Designing a minibinder against an archaeal ArsR-type protein

This site poses a problem of mixed chemistry: oily side chains, which favor burial, lie among charged ones, which need water or a polar partner. It belongs to an HTH arsR-type domain-containing protein from unclassified Theionarchaea, and the binder is an 89-residue minibinder.

Target sequence, possibly one domain of the protein: MKKQEIVRVIKDPEQLELFKNPNYSRILSILRKGELNIKEIHKLFNKDYEDKKTLSTIYRYMEKLLENDLVFVSREERKKRHLIESYYQRTALFFTFKDKRSEKNVVNTVSQLLQQMYSLDEEKGRELTELIQQYSKNVHQCDKDFYEKHGEKILSLEKQYGFEVVREAVKTVDELLYFKRNPELLEKILKILEG

Starting binder: MILLILLAAAFNPDGAEKFISFFEKKGGDDNSSLFKEFARLLRKLVKAFKESGPNSEEARKLLIELLKAFVKIFKIFKGDYDDYDEYYI

Modelled complex:
Amino acid sequence: MKKQEIVRVIKDPEQLELFKNPNYSRILSILRKGELNIKEIHKLFNKDYEDKKTLSTIYRYMEKLLENDLVFVSREERKKRHLIESYYQRTALFFTFKDKRSEKNVVNTVSQLLQQMYSLDEEKGRELTELIQQYSKNVHQCDKDFYEKHGEKILSLEKQYGFEVVREAVKTVDELLYFKRNPELLEKILKILEG
Amino acid sequence: MILLILLAAAFNPDGAEKFISFFEKKGGDDNSSLFKEFARLLRKLVKAFKESGPNSEEARKLLIELLKAFVKIFKIFKGDYDDYDEYYI
Repeated sequence: MKKQEIVRVIKDPEQLELFKNPNYSRILSILRKGELNIKEIHKLFNKDYEDKKTLSTIYRYMEKLLENDLVFVSREERKKRHLIESYYQRTALFFTFKDKRSEKNVVNTVSQLLQQMYSLDEEKGRELTELIQQYSKNVHQCDKDFYEKHGEKILSLEKQYGFEVVREAVKTVDELLYFKRNPELLEKILKILEG
Repeated sequence: MILLILLAAAFNPDGAEKFISFFEKKGGDDNSSLFKEFARLLRKLVKAFKESGPNSEEARKLLIELLKAFVKIFKIFKGDYDDYDEYYI
């Protein structure tokens, strides 16, 4: 029937809002463990969590995720004549996004760091900031094929080193690929830093 | 962004010290040990690249530890939630 994709690009604003909400994001993170039923999701959700939720609240969250095609019922198990227990999976192993709304603070912080590190004057600092903005806007070059080709390895590394470390490592691959394709931008940045 | 920082630090002999000073001003004294640990790892990584090469076991171990520290540092400036346009889950 329905199969879990390796990677899905999220474009729908309603879906994007669910990722911003810590409750839905927590459920999606829990489901990285694999196929789970509501009771298992509820138990894991409340583990070490100060704002504990009821089972009915978890069910409402799951209904919303189902409506938005971020999870699906992967298996049903008949427990008794009138009781069917549903098991859930994420619709994709990886979700990636197109909207890059929060990079501005990182760009400014990195630019200010480099300006201080190299004692750049105001004019060179503004030029550097523009180049780093251009870089940040265009750097994410890893595509669906990359995640489809390497997805199993990426998941294995996440288990070993944690999701956030591996995500930063993948971003570093994006940086290398971008500079390989756009060597002129790297040359401009380095020239500003050299003085 | 970590690649730019690594390159900048490699070309500036005072880069690690300037990294610490910059982030101490932004992050406060509560996080000073984290910034110093990142700077220490950065110095060691650059040294391992020069002496043993980037494929050495020492360089790989240091890179992993540097990435761990980097994640913590940039959480200070992005908040507790990651940017959803870069978030793979």

No experiment stands behind these structures or outcomes; all are computed predictions. Each trial makes changes to the binder and is compared with the baseline, the best design so far.

Trial 1. How does Ile89Val alter the interaction between binder and target?

Prediction: It leaves the interaction about the same and is not kept. At the tip of the binder's tail, valine trades contact with target Phe163 for Phe97 while still touching target Phe19. The backbone hydrogen bonds to target Arg90 and Phe95 survive, which may be why a smaller side chain is tolerated.

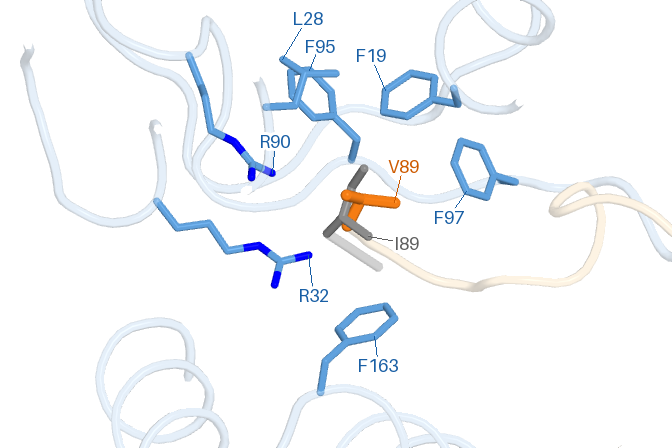
Ile89Val, with the old side chain gray, the new one orange, and target residues including Phe19, Phe97 and Phe163 blue. The close-ups each come from a single predicted structure, whose polar contacts are dashed; the text follows the consensus of the predictions, so the two can differ.

Trial 2. Which word suits the binding of the Tyr88Val variant: stronger or weaker?

Prediction: Neither; it is about equal, and the baseline stands. In the tail, tyrosine lies against target Phe94, Tyr147, Phe163 and Arg167. Valine keeps Phe94 and Tyr147, adds Thr96 and hydrogen-bonds to Arg167 through its backbone, so the ring appears dispensable.

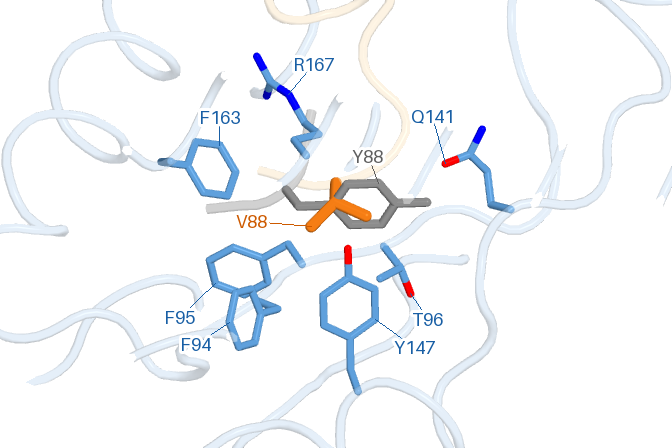
Tyr88Val beside target Phe94, Thr96, Tyr147 and Arg167.

Trial 3. What do Leu3Val and Leu4Tyr do to the strength of the complex?

Prediction: They weaken it greatly, leaving no reliable bound arrangement. In the baseline's first helix, Leu3 rests against target Glu175, Leu176 and Phe179, and Leu4 against target Ile132, Tyr135 and Phe179. Valine is shorter and less suited to helices, while tyrosine may crowd this largely oily patch. Either could be responsible.

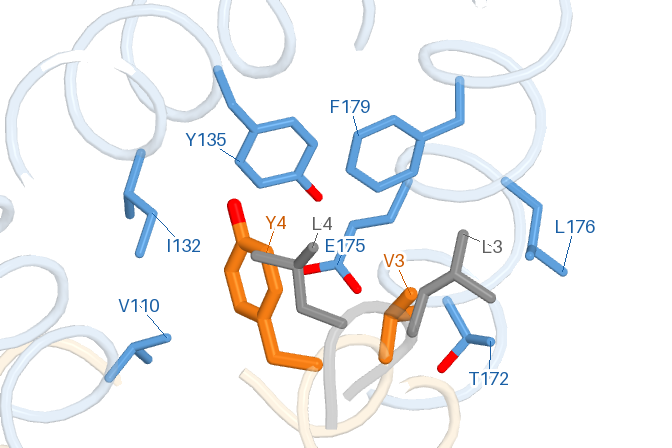
Leu3Val and Leu4Tyr among target Ile132, Tyr135, Leu176 and Phe179.

Trial 4. How does binding shift, if at all, with Leu3Lys, Ala9Asp and Tyr87Gln?

Prediction: It shifts sharply downward, and the binder cannot be placed with confidence. The first helix gains charges where Leu3 meets target Leu176 and Phe179 and where Ala9 grazes target Met117. The tail also loses the ring that touches target Phe97. Burying lysine is a plausible cost, but this trial does not separate the changes.

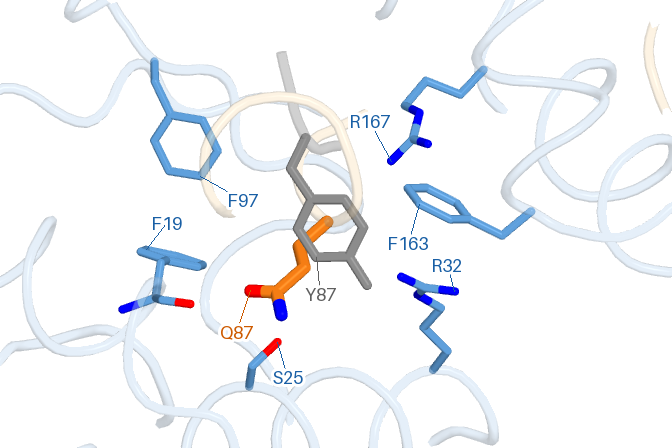
Tyr87Gln, overlaid on the baseline pose, near target Phe19, Phe97 and Arg167.

Trial 5. How would Ile2Asp change the interaction with the target?

Prediction: It would weaken it severely, with no dependable pose remaining. Ile2, in the binder's first helix, sits against target Thr172, between target Glu168 and Glu175. Aspartate probably gives up that packing and brings a negative charge into an already acidic neighborhood.

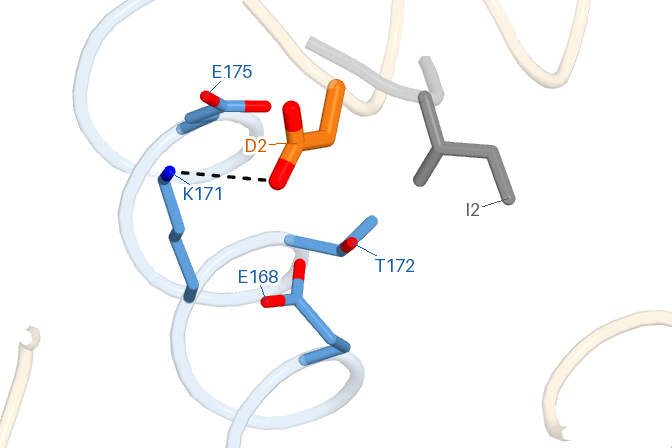
Ile2Asp near target Glu168, Lys171, Thr172 and Glu175.

Trial 6. How do Met1Arg, Lys25Asn and Asp83His alter the way the binder recognizes the target?

Prediction: Recognition becomes far worse, and the binder's position is uncertain. Met1 normally nestles among target Val106, Val110, Ile132, Tyr135 and Ser136, a mostly nonpolar setting for a charged arginine. Binder Lys25 in the second helix has no lasting contact, and Asp83 in the tail only brushes target Ser102. Met1Arg is therefore the likeliest cause, though it is not tested alone.

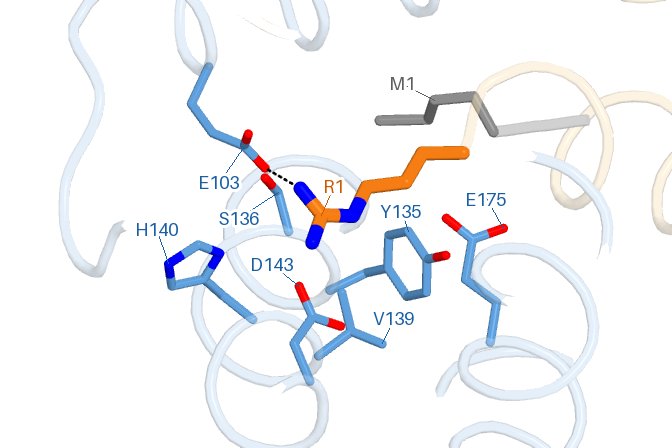
Met1Arg near target Tyr135, Ser136 and Glu175.

Trial 7. How do Tyr87Gln and Tyr88Val together alter the interaction?

Prediction: The interaction is enhanced, and both changes enter the baseline. Tail position 87 leaves target Phe97 for the target loop at Lys100 and Arg101, where glutamine hydrogen-bonds to the Arg101 backbone. Val88 stays against target Phe94 and Tyr147. Since valine alone is neutral in trial 2, glutamine seems to make the difference, perhaps with valine's help.

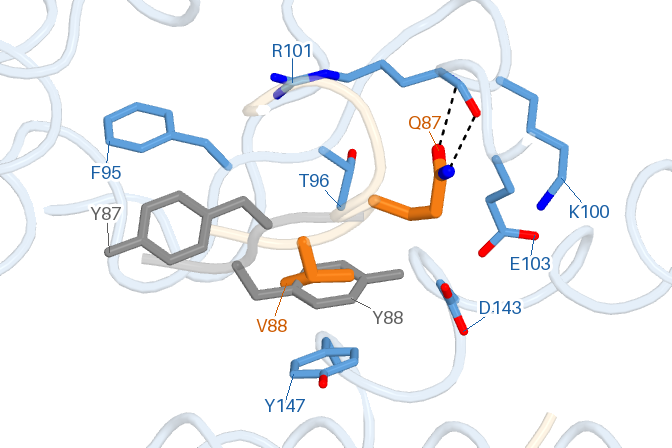
Tyr87Gln and Tyr88Val with target Lys100, Arg101, Asp143 and Tyr147.

Trial 8. Is binding stronger or weaker with Phe70Met and Asp83Glu?

Prediction: It is about equal, so neither is kept. In the fourth helix, methionine loses the contact that Phe70 makes with target Glu168. In the tail, Glu83 forms a salt bridge to target Arg167 where aspartate has no steady partner, but it also approaches the like charge of target Glu164. Gains and losses may cancel.

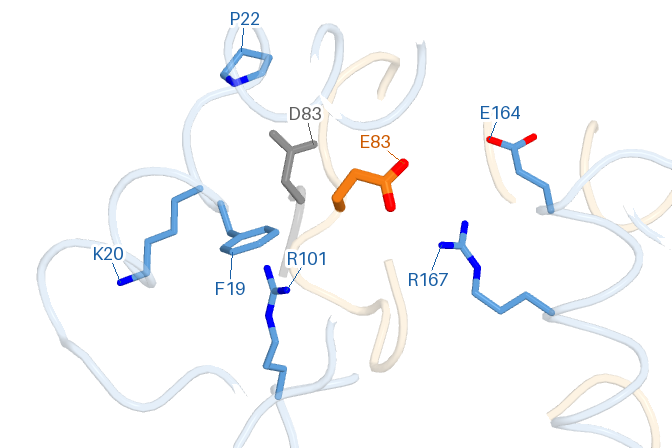
Asp83Glu near target Arg101, Glu164 and Arg167.

Trial 9. What do Gln87Tyr, Val88Tyr and Ile89Phe do to the strength of the complex?

Prediction: Nothing notable, and the baseline stays. Tyr87 leaves the target's Arg101 loop for its His140, Arg167, Lys171 and Asp174. Tyr88 hydrogen-bonds to target Glu158, and Phe89 reaches target Ser25 and Leu28. This aromatic tail touches more of the target without a predicted benefit, so the added contacts alone do not explain the outcome.

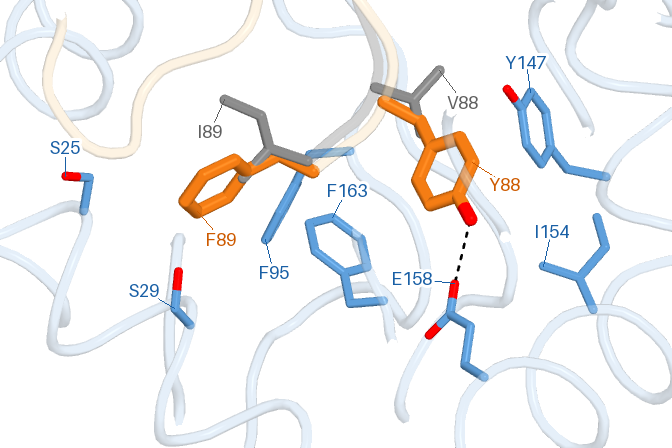
Val88Tyr and Ile89Phe with target Ser25, Phe95, Tyr147 and Glu158.

Trial 10. Does binding shift with Phe22Tyr, and if so, which way?

Prediction: It shifts downward. Phe22, in the second helix, lies across target Thr109, Gln112, Leu113 and Gln116. Tyrosine loses Thr109, and the hydrogen bond from binder Lys26 to target Gln112 also disappears. The added hydroxyl may be hard to accommodate, nudging the helix out of place.

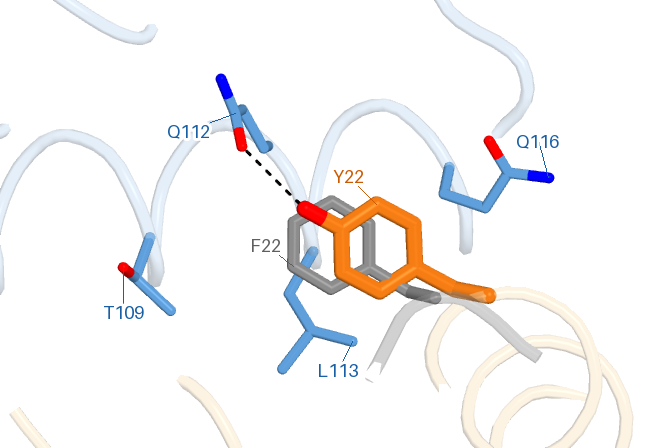
Phe22Tyr against target Thr109, Gln112, Leu113 and Gln116.

Trial 11. How would Ile2Ala, Phe19Ile and Phe23Lys change the interaction?

Prediction: They would weaken it greatly, and no convincing complex emerges. The binder's Phe19 and Phe23 cover target Leu113 from the second helix, with Phe23 also reaching target Thr109, while Ile2 covers target Thr172. Shrinking two side chains and charging another probably removes too much nonpolar packing, though their separate costs are unknown.

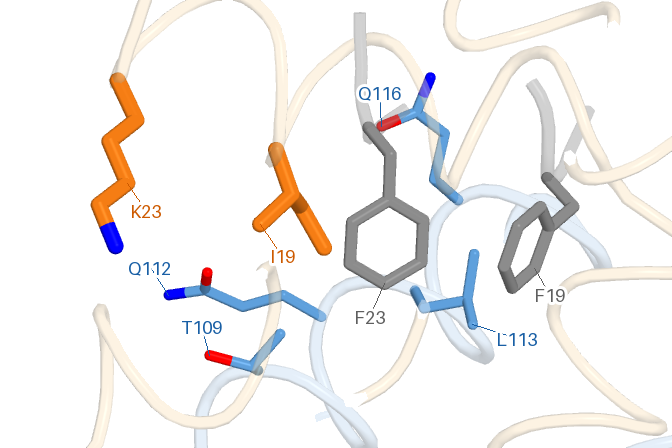
Phe19Ile and Phe23Lys, overlaid on the baseline pose, near target Thr109 and Leu113.

Trial 12. How do Tyr84Asp and Val88Asp affect recognition of the target?

Prediction: Recognition worsens drastically, with no trustworthy placement. In the baseline tail, Tyr84 leans on target Lys20, and Val88 on target Phe94, Asp143 and Tyr147. Position 88 accepts tyrosine or valine, but a carboxylate beside aromatic rings and another acid is probably unfavorable. Losing Tyr84 may also contribute.

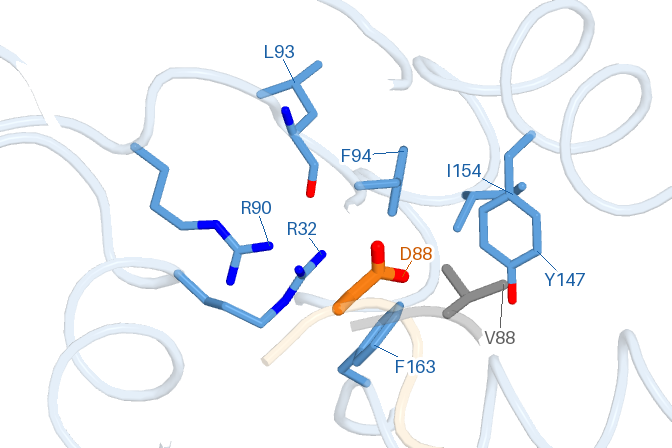
Val88Asp, overlaid on the baseline pose, near target Phe94, Tyr147 and Phe163.

Trial 13. How do Leu4Gln, Ile64Tyr and Val71Ile alter the interaction?

Prediction: It is greatly diminished, and the bound geometry is unresolved. Leu4 contacts target Tyr135 and Phe179, where a polar amide may be poorly satisfied. In the fourth helix, Ile64 meets target Tyr161 and Val71 meets target Glu164, Val165 and Glu168, so added bulk at either position could also interfere.

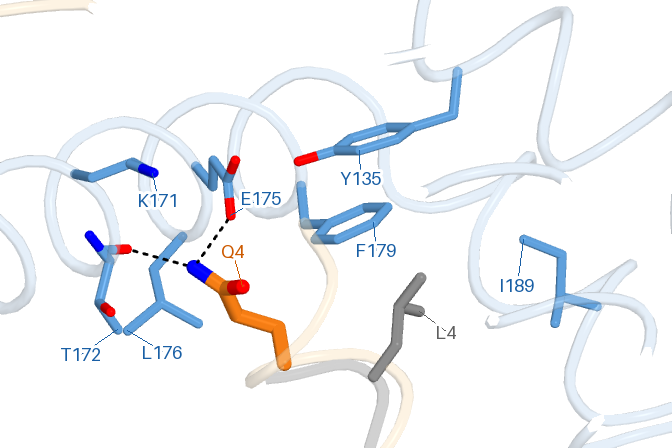
Leu4Gln near target Tyr135, Leu176, Phe179 and Ile189.

Trial 14. Stronger or weaker: which describes binding with Phe11Arg?

Prediction: Stronger, and Arg11 joins the baseline. Phenylalanine at this first-helix position touches target Leu190. Arginine preserves that contact and adds a salt bridge to target Glu194. Its long hydrocarbon stem and charged tip seem to suit a spot where oily surface borders an acid.

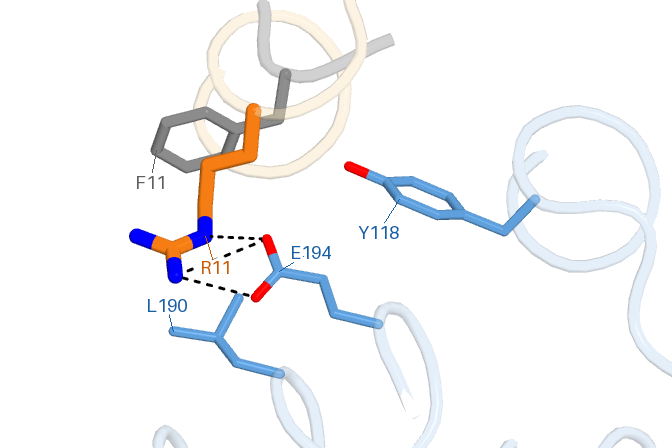
Phe11Arg with target Tyr118, Leu190 and Glu194.

Trial 15. What do Phe19Leu, Phe77Val and Ile89Val do to the strength of the complex?

Prediction: They strengthen it, and all are carried forward. Binder Leu19 keeps target Leu113 and adds Met117. Val77 skims target Thr109, where phenylalanine has no persistent contact, and Val89 adds packing against target Phe95. Elsewhere, binder Asp80 gains a hydrogen bond to target Asn105, while binder Leu3, Leu4 and Phe23 each give up some earlier packing. Ile89Val is neutral in trial 1, on a different baseline, and no single change can take the credit here.

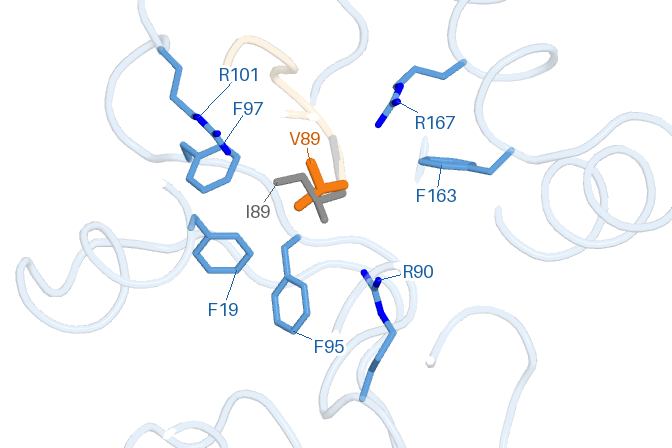
Ile89Val with target Phe19, Arg90, Phe95 and Phe97.

Trial 16. How does binding shift, if at all, with Phe22Tyr, Val71Ala and Asp83Ser?

Prediction: It shifts far downward. Tyr22 retains only target Gln116, and Ala71 scarcely reaches target Glu164 and Glu168, against which valine rests. In the current baseline, Asp83 forms a salt bridge with target Arg167, which serine cannot replace. Phe22Tyr is unfavorable alone in trial 10, and the other losses plausibly compound it.

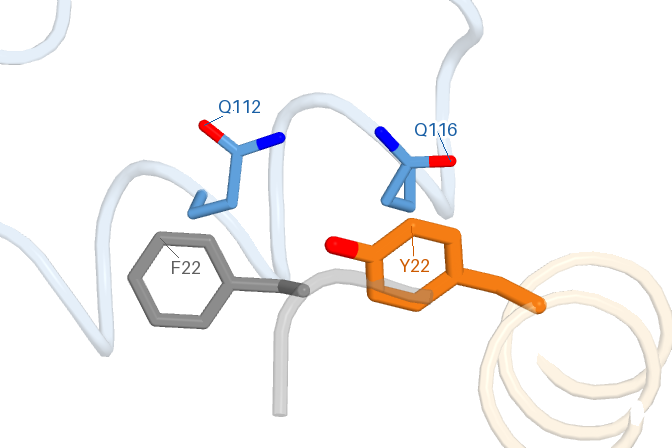
Phe22Tyr near target Gln112 and Gln116, with the baseline binder overlaid on the variant's pose.

Trial 17. How would Asn12Phe, Val71Lys and Asp83Leu change the interaction?

Prediction: They would weaken it greatly. In the loop after the first helix, Phe12 still touches target Tyr118 but loses asparagine's hydrogen bond to the target Met117 backbone. Lys71 exchanges valine's packing for a position near the like charge of target Arg167, and Leu83 forfeits the salt bridge to that same arginine. Each could contribute.

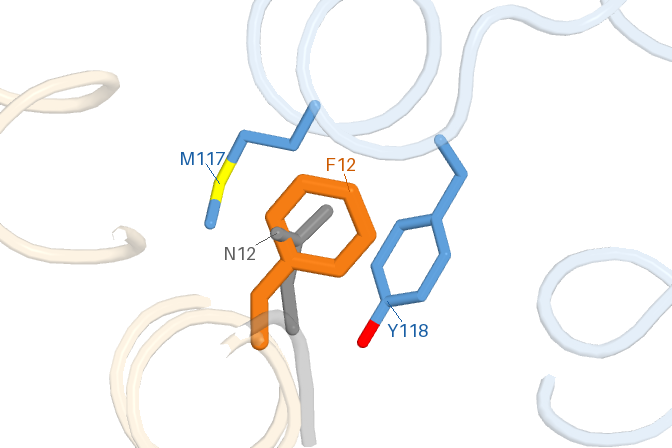
Asn12Phe beside target Met117 and Tyr118.

Trial 18. How do Leu4Lys, Leu7Val and Lys25Val alter recognition of the target?

Prediction: Recognition is much poorer, and the binder has no well-defined seat. In the baseline's first helix, Leu4 lies among target Leu114, Ile132 and Ile189, and Leu7 meets target Leu186, whereas Lys25 hardly touches target Gln116. Burying a charge at position 4 is the likeliest problem, although shortening Leu7 may matter too.

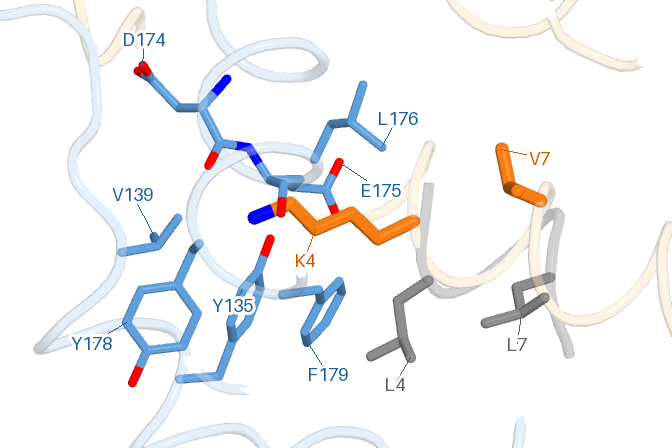
Leu4Lys and Leu7Val, overlaid on the baseline pose, near target Tyr135, Leu176 and Phe179.

The best design overall comes from trial 15. It carries Phe11Arg, Phe19Leu, Phe77Val, Tyr87Gln, Tyr88Val and Ile89Val, and is predicted to bind far better than the start, with a confidently modelled interface.

Final binder: MILLILLAAARNPDGAEKLISFFEKKGGDDNSSLFKEFARLLRKLVKAFKESGPNSEEARKLLIELLKAFVKIFKIVKGDYDDYDEQVV

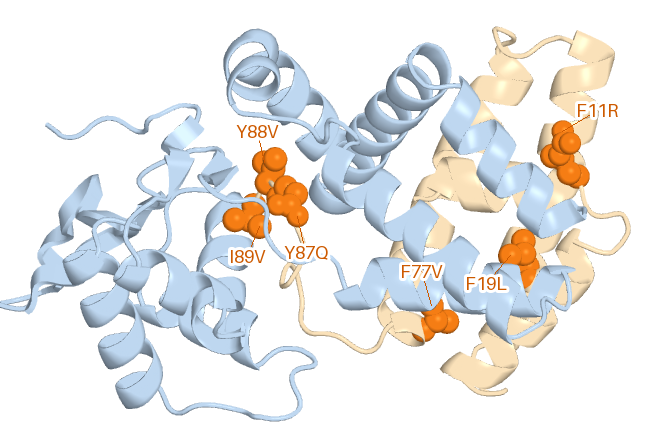
The final complex, with the target pale blue, the binder pale orange, and side chains that differ from the start as orange spheres.

The predictions favor a binder that begins with nonpolar side chains: Met1, Ile2, Leu3 and Leu4 fit against the target's helices while their backbone hydrogen-bonds to target Glu175. Every variant altering this stretch fares far worse, though only Ile2Asp is tested alone. Further along, they favor arginine at 11 to span target Leu190 and Glu194, asparagine at 12 for the target Met117 backbone, and leucine at 19 with phenylalanine at 22 over target Leu113. Valine remains the supported choice at 71, although its replacements all come with other changes.

In the tail, the predictions favor an acid at 83 near target Arg167, glutamine at 87 for the target Arg101 backbone, and aliphatic or aromatic residues at 88 and 89, where extra bulk brings no clear gain. They argue against charged or polar side chains at positions 1 to 4, a hydroxyl on the ring at 22 and, less certainly, a positive charge at 71 or a negative one at 88.